Mutating a minibinder against a Clostridium botulinum DUF4046 protein

The site on this target, a DUF4046 domain-containing protein from Clostridium botulinum, poses a problem of mixed chemistry. Aromatic rings and a proline lie among serines, a glutamine and lysines, so a binder has to cover nonpolar surface without leaving polar groups cut off from water and unpaired.

Target sequence: MPSEQKYTDEYLKNIFLNKVHELGRPPKRREVKHGSIIATRFGNGSYAEALRYFGYYKNTKSKAQIKREFEEKLQNSTCIEIYNMVLDGTLKYFPRFFWQDITNQEIVTILKYLFENILQWNIKDIKEKMSSYILPKYKLQSLFSVKFKGSPFAVVNFVYPNMVQEWKLSCTPISYWNKEKAIDVIKVILEKEKVDILTIKQPQLHFILKKYKKTTILQSMFNGSTYNLINSIYPNKYYPWELAGHVPQGFGK

Starting minibinder, 64 residues: SEIRRLLRIVRELMRIAKRQKKEIERAADENGHFTESQFGMFMALSTMLEILDEMEDELDDMED

Modelled complex:
Amino acid sequence: MPSEQKYTDEYLKNIFLNKVHELGRPPKRREVKHGSIIATRFGNGSYAEALRYFGYYKNTKSKAQIKREFEEKLQNSTCIEIYNMVLDGTLKYFPRFFWQDITNQEIVTILKYLFENILQWNIKDIKEKMSSYILPKYKLQSLFSVKFKGSPFAVVNFVYPNMVQEWKLSCTPISYWNKEKAIDVIKVILEKEKVDILTIKQPQLHFILKKYKKTTILQSMFNGSTYNLINSIYPNKYYPWELAGHVPQGFGK
Amino acid sequence: SEIRRLLRIVRELMRIAKRQKKEIERAADENGHFTESQFGMFMALSTMLEILDEMEDELDDMED
């Protein structure tokens, strides 16, 4: 009788369940008597399917099923939850198209989470500690490179535009910030002082810069030249001698 | 066996790239910033590691 079953289903189930009792977990195929027959009978030749028949998902899930379940988890996750999974290593990388699909508000949410919750930085900390290293250190190197072009200033300006506006008027050195933002600061100061740009002279400009503690802008970014500063702010409005009564060396055109 | 040989090569390349990336990170941490050159290398190594990691996963799947 070559097609007869030598072992009943009840016998095989008892062998399996007794081994589960003994181990306190589902057994591996090699740990249970007749493991191959159990795989054939209850899993169509797959021991993993036989474990599913007995209700043990964690030890029998296929790679494809694990991947699908994880993708479903990601679909239901917030941007902060995904970011935390990247930080703790649950995800090696952000999901494909994550940075393409994310909104600007979600980017602000992630960056505020980094600065305010992870780093617990106040305004002074941002000014002193923000650098090109921070976003890469915290797994945001792709965001930093692609959206912000590697500029720490661009990041801060995106998240805290009101703070950057306050800094334009502060006494904080601007050597960290680019020349174009230094120009914006000077414009705001000149508007606040109600300066007539057509009549301003070097002594008046220097006094205003000293009043707002921004003389370092002149030295570090404009080589001490009030003409270069004014010409950068208001191009082609002045000849050099109109500000100071002399022409800097190298001008004459 | 061929797949196993390729896996060993990919893993060795990953090990080398991770070590170099870690050295750049350590230098940047000591200085409080990346230089432009260091940031460029950090991004190149990061991209290489993502590619190698995908290759490792594909080769692992083929071995199964």
């Amino acid at each position: 009788m070559p097609s007869e079953q030598k072992y009943t289903d009840e016998y095989l189930k008892n062998i399996f369940l007794n081994k589960v009792h003994e181990l306190g977990r589902p057994p591996k195929r090699r740990e249970v008597k007749h493991g191959s027959i159990i795989a054939t009978r209850f899993g169509n030749g797959s021991y993993a399917e036989a474990l599913r028949y007995f209700g043990y998902y964690k030890n029998t899930k296929s790679k494809a099923q694990i991947k699908r379940e994880f993708e479903e988890k990601l679909q239901n996750s917030t941007c902060i939850e995904i970011y935390n999974m990247v930080l703790d290593g649950t995800l090696k990388y952000f999901p494909r198209f994550f940075w393409q699909d994310i909104t600007n508000q979600e980017i602000v949410t992630i960056l505020k989470y980094l600065f305010e919750n992870i780093l617990q930085w106040n305004i002074k900390d941002i000014k002193e500690k923000m650098s090109s290293y921070i976003l890469p250190k915290y797994k945001l190197q792709s965001l930093f490179s692609v959206k912000f072009k590697g500029s720490p200033f661009a990041v801060v300006n995106f998240v805290y535009p009101n703070m950057v506006q306050e800094w334009k008027l502060s006494c904080t050195p601007i050597s960290y910030w680019n020349k174009e933002k230094a120009i914006d600061v000077i414009k705001v100061i000149l508007e606040k002082e109600k300066v007539d740009i057509l009549t301003i002279k070097q002594p008046q400009l220097h006094f205003i810069l000293k009043k707002y503690k921004k003389t370092t802008i002149l030295q570090s970014m404009f080589n001490g030249s009030t003409y270069n500063l004014i010409n950068s702010i208001y191009p082609n409005k002045y000849y050099p001698w109109e500000l100071a009564g002399h022409v800097p060396q190298g001008f004459g055109k | 066996s061929e797949i196993r040989r390729l896996l060993r090569i990919v893993r060795e390349l990953m090990r080398i790239a991770k070590r170099q990336k870690k050295e750049i990170e350590r230098a940047a941490d000591e200085n409080g910033h990346f230089t432009e050159s260091q940031f460029g290398m950090f991004m190149a190594l990061s991209t290489m590691l993502e590619i190698l990691d995908e290759m490792e996963d594909e080769l692992d799947d083929m071995e199964d």

All structures and changes in binding here are computed, and none has been checked by experiment.

Round 1. With glutamate in place of Arg8 in helix 1, the binder is predicted to associate about as readily as the starting design. Neither version can be placed reliably on the target, so there are no contacts by which to interpret the charge reversal. The starting design remains the running best.

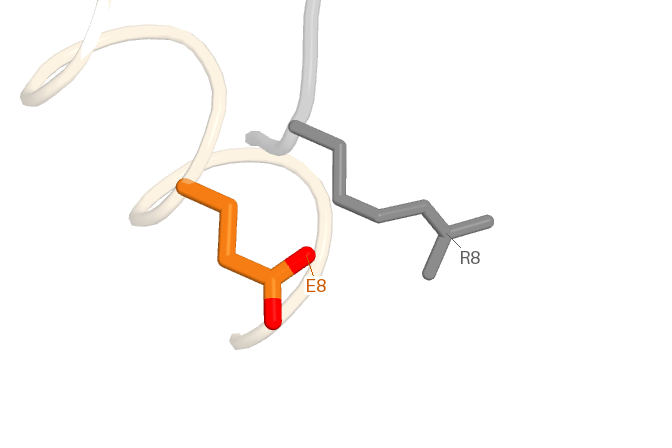
Glutamate in place of binder Arg8, with the old side chain gray and the new one orange; target residues, blue in close-ups, are too distant to be drawn. Each close-up shows one of several predicted models, with close polar atoms joined by dashes; a bond that most other predictions lack is treated as absent in the text.

Round 2. If tyrosine is introduced in place of Phe34 in the binder's loop, binding is predicted to improve. The binder now takes up a definite position, with Tyr34 against target Ser132, Tyr133 and Pro136 and a backbone hydrogen bond to Ser132. These contacts leave the exact role of the added hydroxyl unclear. Tyr34 is carried forward.

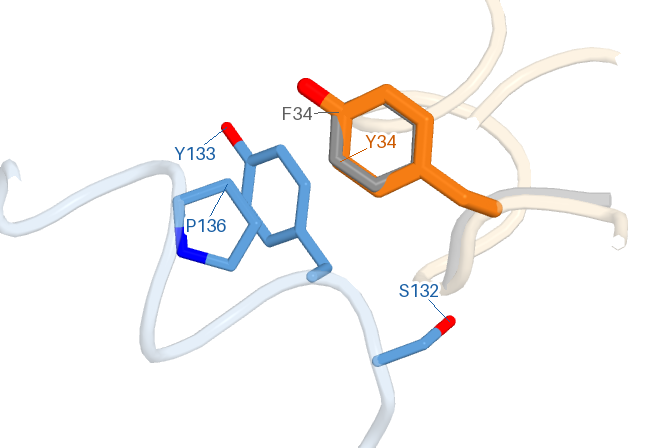
Tyrosine in place of binder Phe34, with target Ser132, Tyr133 and Pro136.

Round 3. All told, tryptophan in place of Phe42 in helix 2 makes predicted binding far weaker than for the running best. Phenylalanine rests against target Pro136 and Gln141, whereas the variant has no dependable placement. The larger indole probably does not fit this space. Phe42 stays.

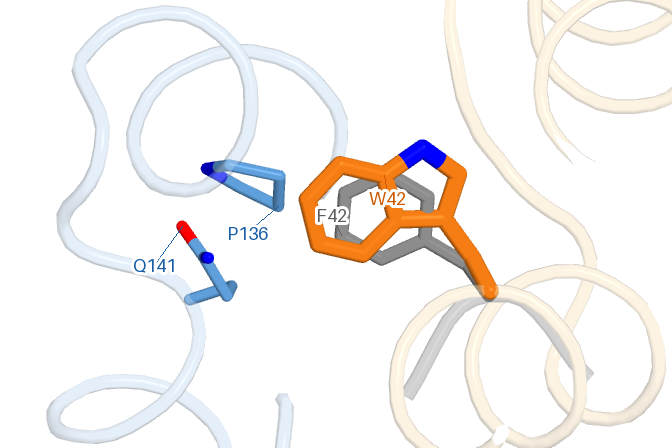
Tryptophan in place of binder Phe42, overlaid on the earlier design's pose, with target Pro136 and Gln141.

Round 4. With phenylalanine in place of Ser46 in helix 2, the binder is predicted to associate far more readily than the running best. Serine only grazes target Gln141, while the phenyl ring lies against both Gln141 and Tyr93, plausibly filling a gap. Binder Leu49 also gains a backbone hydrogen bond to target Tyr93. Phe46 joins the running best.

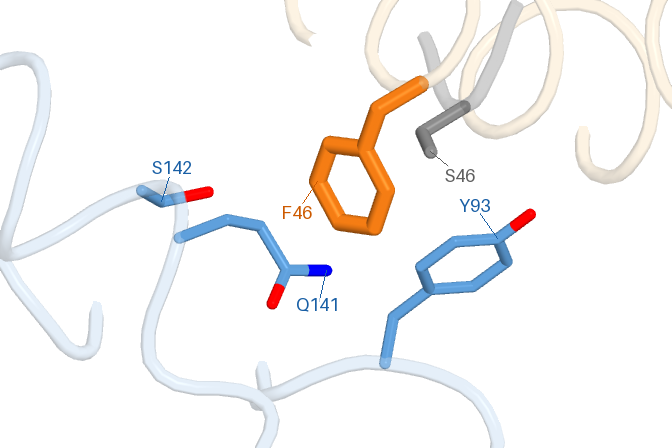
Phenylalanine in place of binder Ser46, with target Tyr93, Gln141 and Ser142.

Round 5. If methionine goes in place of Leu49 in helix 2, binding is expected to stay about the same. The backbone hydrogen bond to target Tyr93 survives the change of side chain. Binder Lys18 no longer sits near the similarly charged target Lys92, but this brings no evident gain. Leu49 stays.

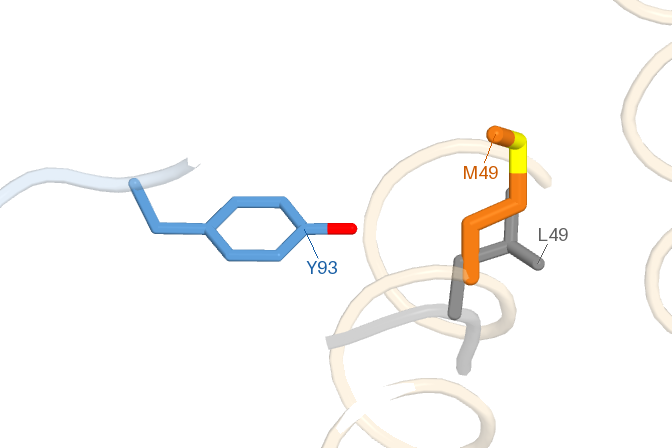
Methionine in place of binder Leu49, with target Tyr93.

Round 6. Overall, the variant with aspartate in place of Glu54 in helix 2 is predicted to bind much as the running best does. Glutamate forms a salt bridge with target Arg96, while the shorter aspartate holds no lasting contact. The bridge seems to contribute little, perhaps because water competes for both charges. Glu54 is retained.

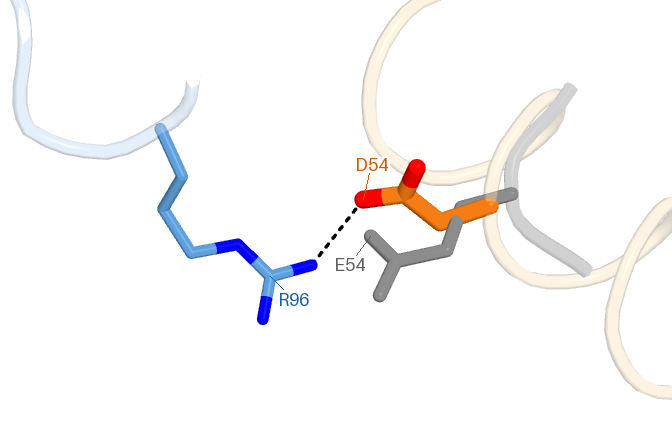
Aspartate in place of binder Glu54, with target Arg96.

Round 7. With asparagine in place of Asp61, late in helix 2, the binder is predicted to associate far less readily. Both residues only brush target Lys63, but binder Asp53 loses its hydrogen bond to target Tyr93. Removing a negative charge near the lysine may weaken attraction and shift the helix, though the contacts only partly explain so large a drop. Asp61 stays.

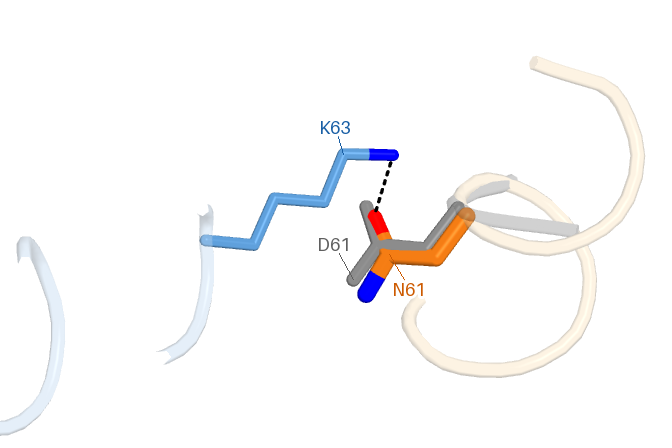
Asparagine in place of binder Asp61, with target Lys63 and the earlier binder overlaid on the new pose.

Round 8. If leucine is introduced in place of Phe39 in helix 2, binding is predicted to weaken. Phenylalanine spans target Pro136, Phe144 and Ser145, whereas leucine reaches only Phe144. Both side chains are hydrophobic, so the breadth of the ring appears to matter. The running best keeps Phe39.

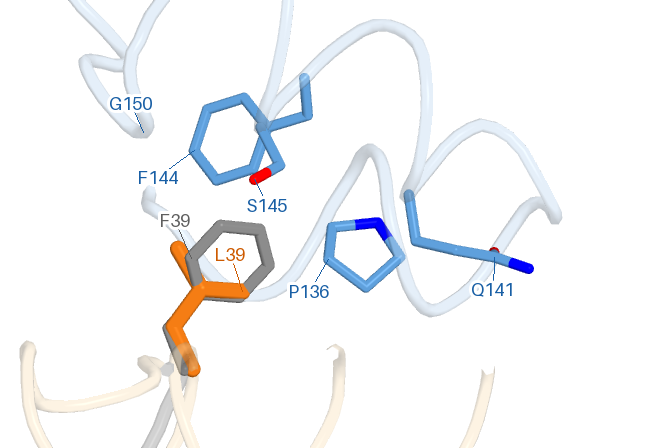
Leucine in place of binder Phe39, with target Pro136, Gln141, Phe144, Ser145 and Gly150.

Round 9. On balance, methionine in place of Phe46 gives weaker modelled binding. It gives up the contact with target Tyr93 and only skims Gln141. A flexible thioether chain probably fills this space less well than the flat, rigid phenyl group. Phe46 stays.

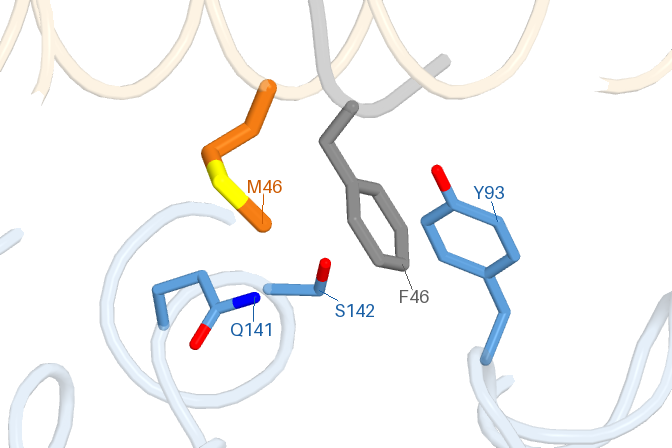
Methionine in place of binder Phe46, with target Tyr93, Gln141 and Ser142.

Round 10. With lysine in place of Phe46, the binder is expected to associate far less readily than the running best. It can no longer be positioned with any certainty. The likely cost is both losing the ring that meets target Tyr93 and Gln141 and bringing a charge into a packed region. The mutation is dropped.

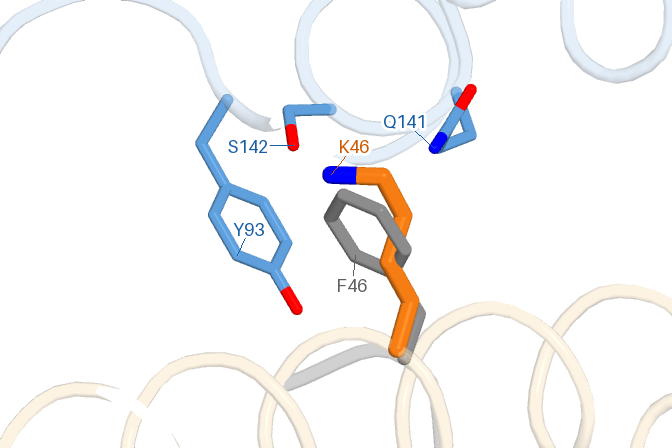
Lysine in place of binder Phe46, overlaid on the earlier design's pose, with target Tyr93, Gln141 and Ser142.

Round 11. If glutamate goes in place of Asp29 in helix 1, binding is predicted to improve. Aspartate lies against target Tyr133 and hydrogen-bonds to it, while glutamate keeps the packing without the bond. The extra methylene may let it sit more comfortably on the ring, but the contacts alone do not explain the gain. Glu29 is carried forward with Tyr34 and Phe46.

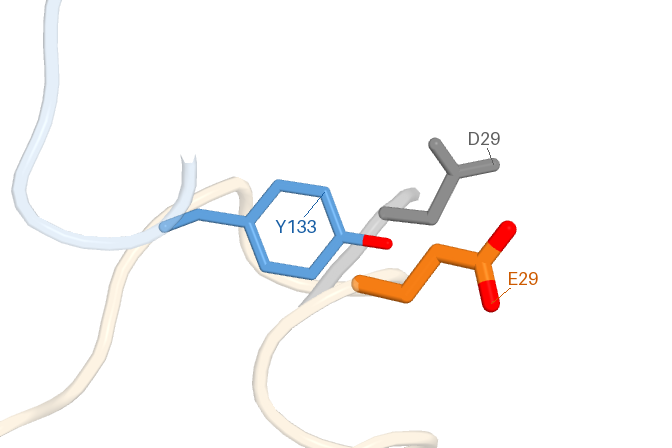
Glutamate in place of binder Asp29, with target Tyr133.

Round 12. All told, proline in place of Glu36 leaves predicted binding about level with the new running best. Neither residue keeps a persistent contact with the target. Proline often disrupts helices, but this position is near the start of helix 2, where it is probably easier to accommodate. Glu36 stays.

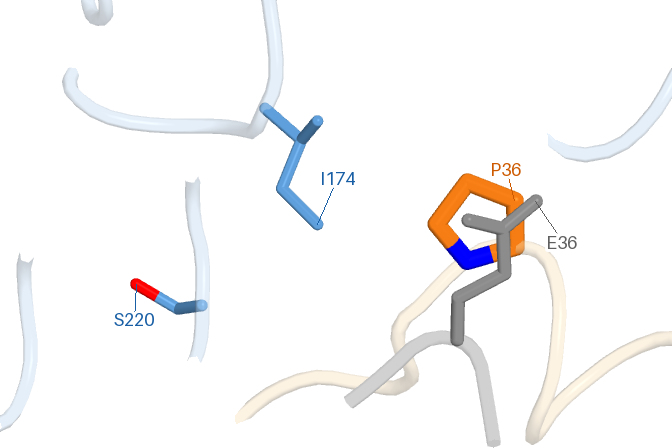
Proline in place of binder Glu36, with target Ile174 and Ser220.

Round 13. With tyrosine in place of His33 in the loop, the binder is predicted to associate about as readily as before. Either ring makes only glancing contact with target Ser131, Ser132 and Tyr133, suggesting that this side chain is peripheral to the interface. His33 is retained.

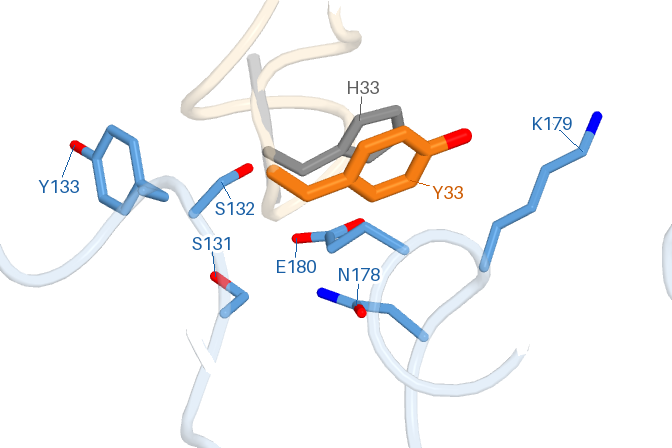
Tyrosine in place of binder His33, with target residues including Ser131, Ser132 and Tyr133.

Round 14. If leucine is introduced in place of Asp64, the binder's C-terminal residue, binding is expected to change little. Aspartate lightly touches target Lys28, and leucine finds no steady partner. The chain end seems too loosely engaged for the lost charge to matter. Asp64 stays.

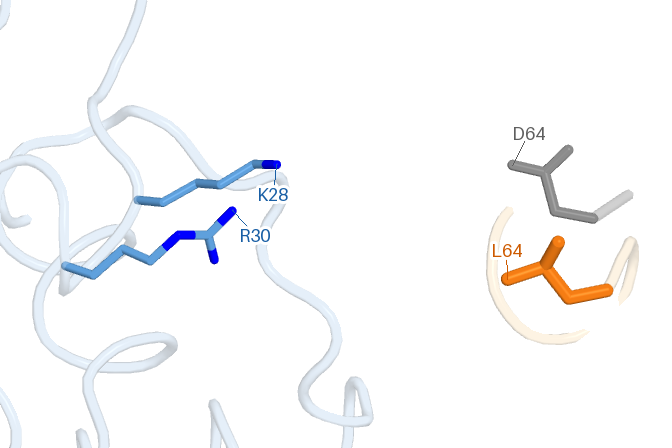
Leucine in place of binder Asp64, with target Lys28 and Arg30.

Round 15. Overall, the variant with tyrosine in place of Phe42 is predicted to bind about as strongly as the running best. The ring still meets target Pro136 and Gln141 and adds a hydrogen bond to Gln141, while binder Phe39 loses contact with Pro136. The gain and loss may cancel. Phe42 is kept.

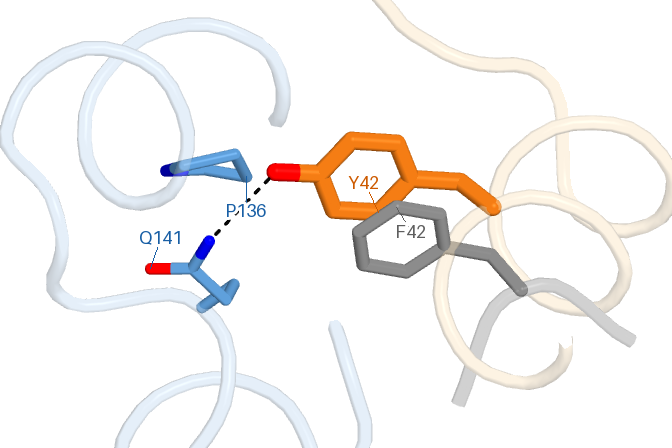
Tyrosine in place of binder Phe42, with target Pro136 and Gln141.

Round 16. With tryptophan in place of Phe46, the binder is predicted to associate less readily. Both rings lie against target Tyr93 and Gln141, so the contacts do not account for the difference. The bulkier indole may simply fit less snugly. Phe46 stays.

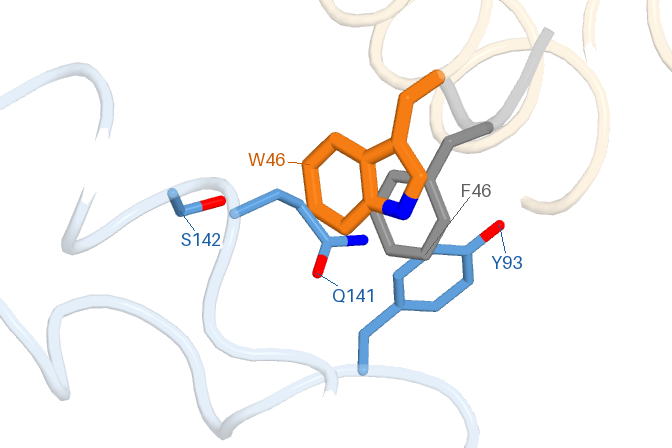
Tryptophan in place of binder Phe46, with target Tyr93, Gln141 and Ser142.

Round 17. If leucine goes in place of Glu63 at the end of helix 2, computed binding stays about the same. Neither side chain engages the target consistently, which probably explains the indifference to charge here. The running best is unchanged.

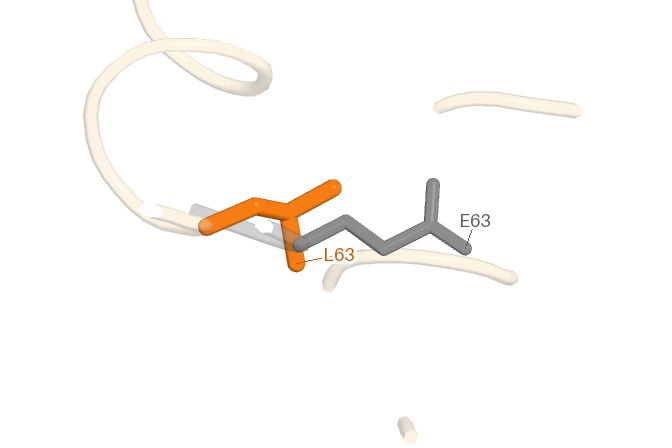
Leucine in place of binder Glu63, with no target residue near enough to be drawn.

The best design overall comes from round 11 and carries Glu29, Tyr34 and Phe46. It has a confidently modelled interface and is predicted to bind far more strongly than the starting design.

Final sequence: SEIRRLLRIVRELMRIAKRQKKEIERAAEENGHYTESQFGMFMALFTMLEILDEMEDELDDMED

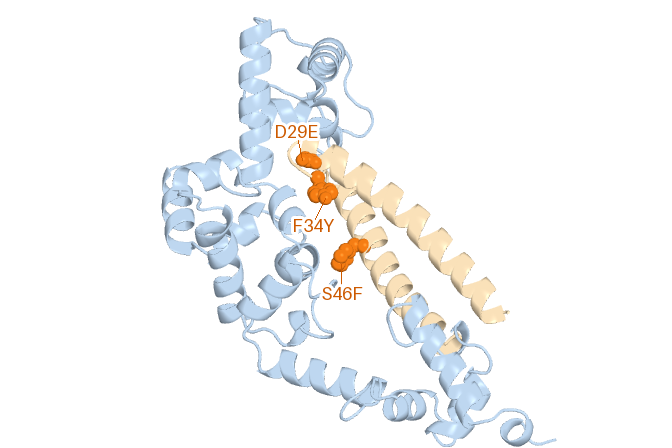
The whole final complex, with the target pale blue, the binder pale orange and the side chains that differ from the start as orange spheres.

The predictions favor a binder that lays well-sized aromatic rings across this site. Binder position 46, facing target Tyr93 and Gln141, does best with phenylalanine. Position 42 accepts phenylalanine or tyrosine against target Pro136 and Gln141, and position 39 prefers phenylalanine to leucine for covering target Pro136, Phe144 and Ser145. In the binder's loop, tyrosine is favored at 34, beside target Ser132, Tyr133 and Pro136.

Acidic side chains flank these rings. Glutamate is preferred to aspartate at binder position 29, against target Tyr133. In the final model, binder Asp61 forms a salt bridge with target Lys63, and its charge appears worth keeping. Binder Asp53 pairs with target Lys92 and hydrogen-bonds to Tyr93, although no mutation tests its contribution.

The predictions argue most strongly against tryptophan at binder position 42, lysine or serine at 46 and asparagine at 61, and they also disfavor methionine or tryptophan at 46. The mutations tried at 33, 36, 49, 54, 63 and 64 make little difference. Against this target, predicted binding seems to depend more on the fit of the central rings than on adding a hydrogen bond.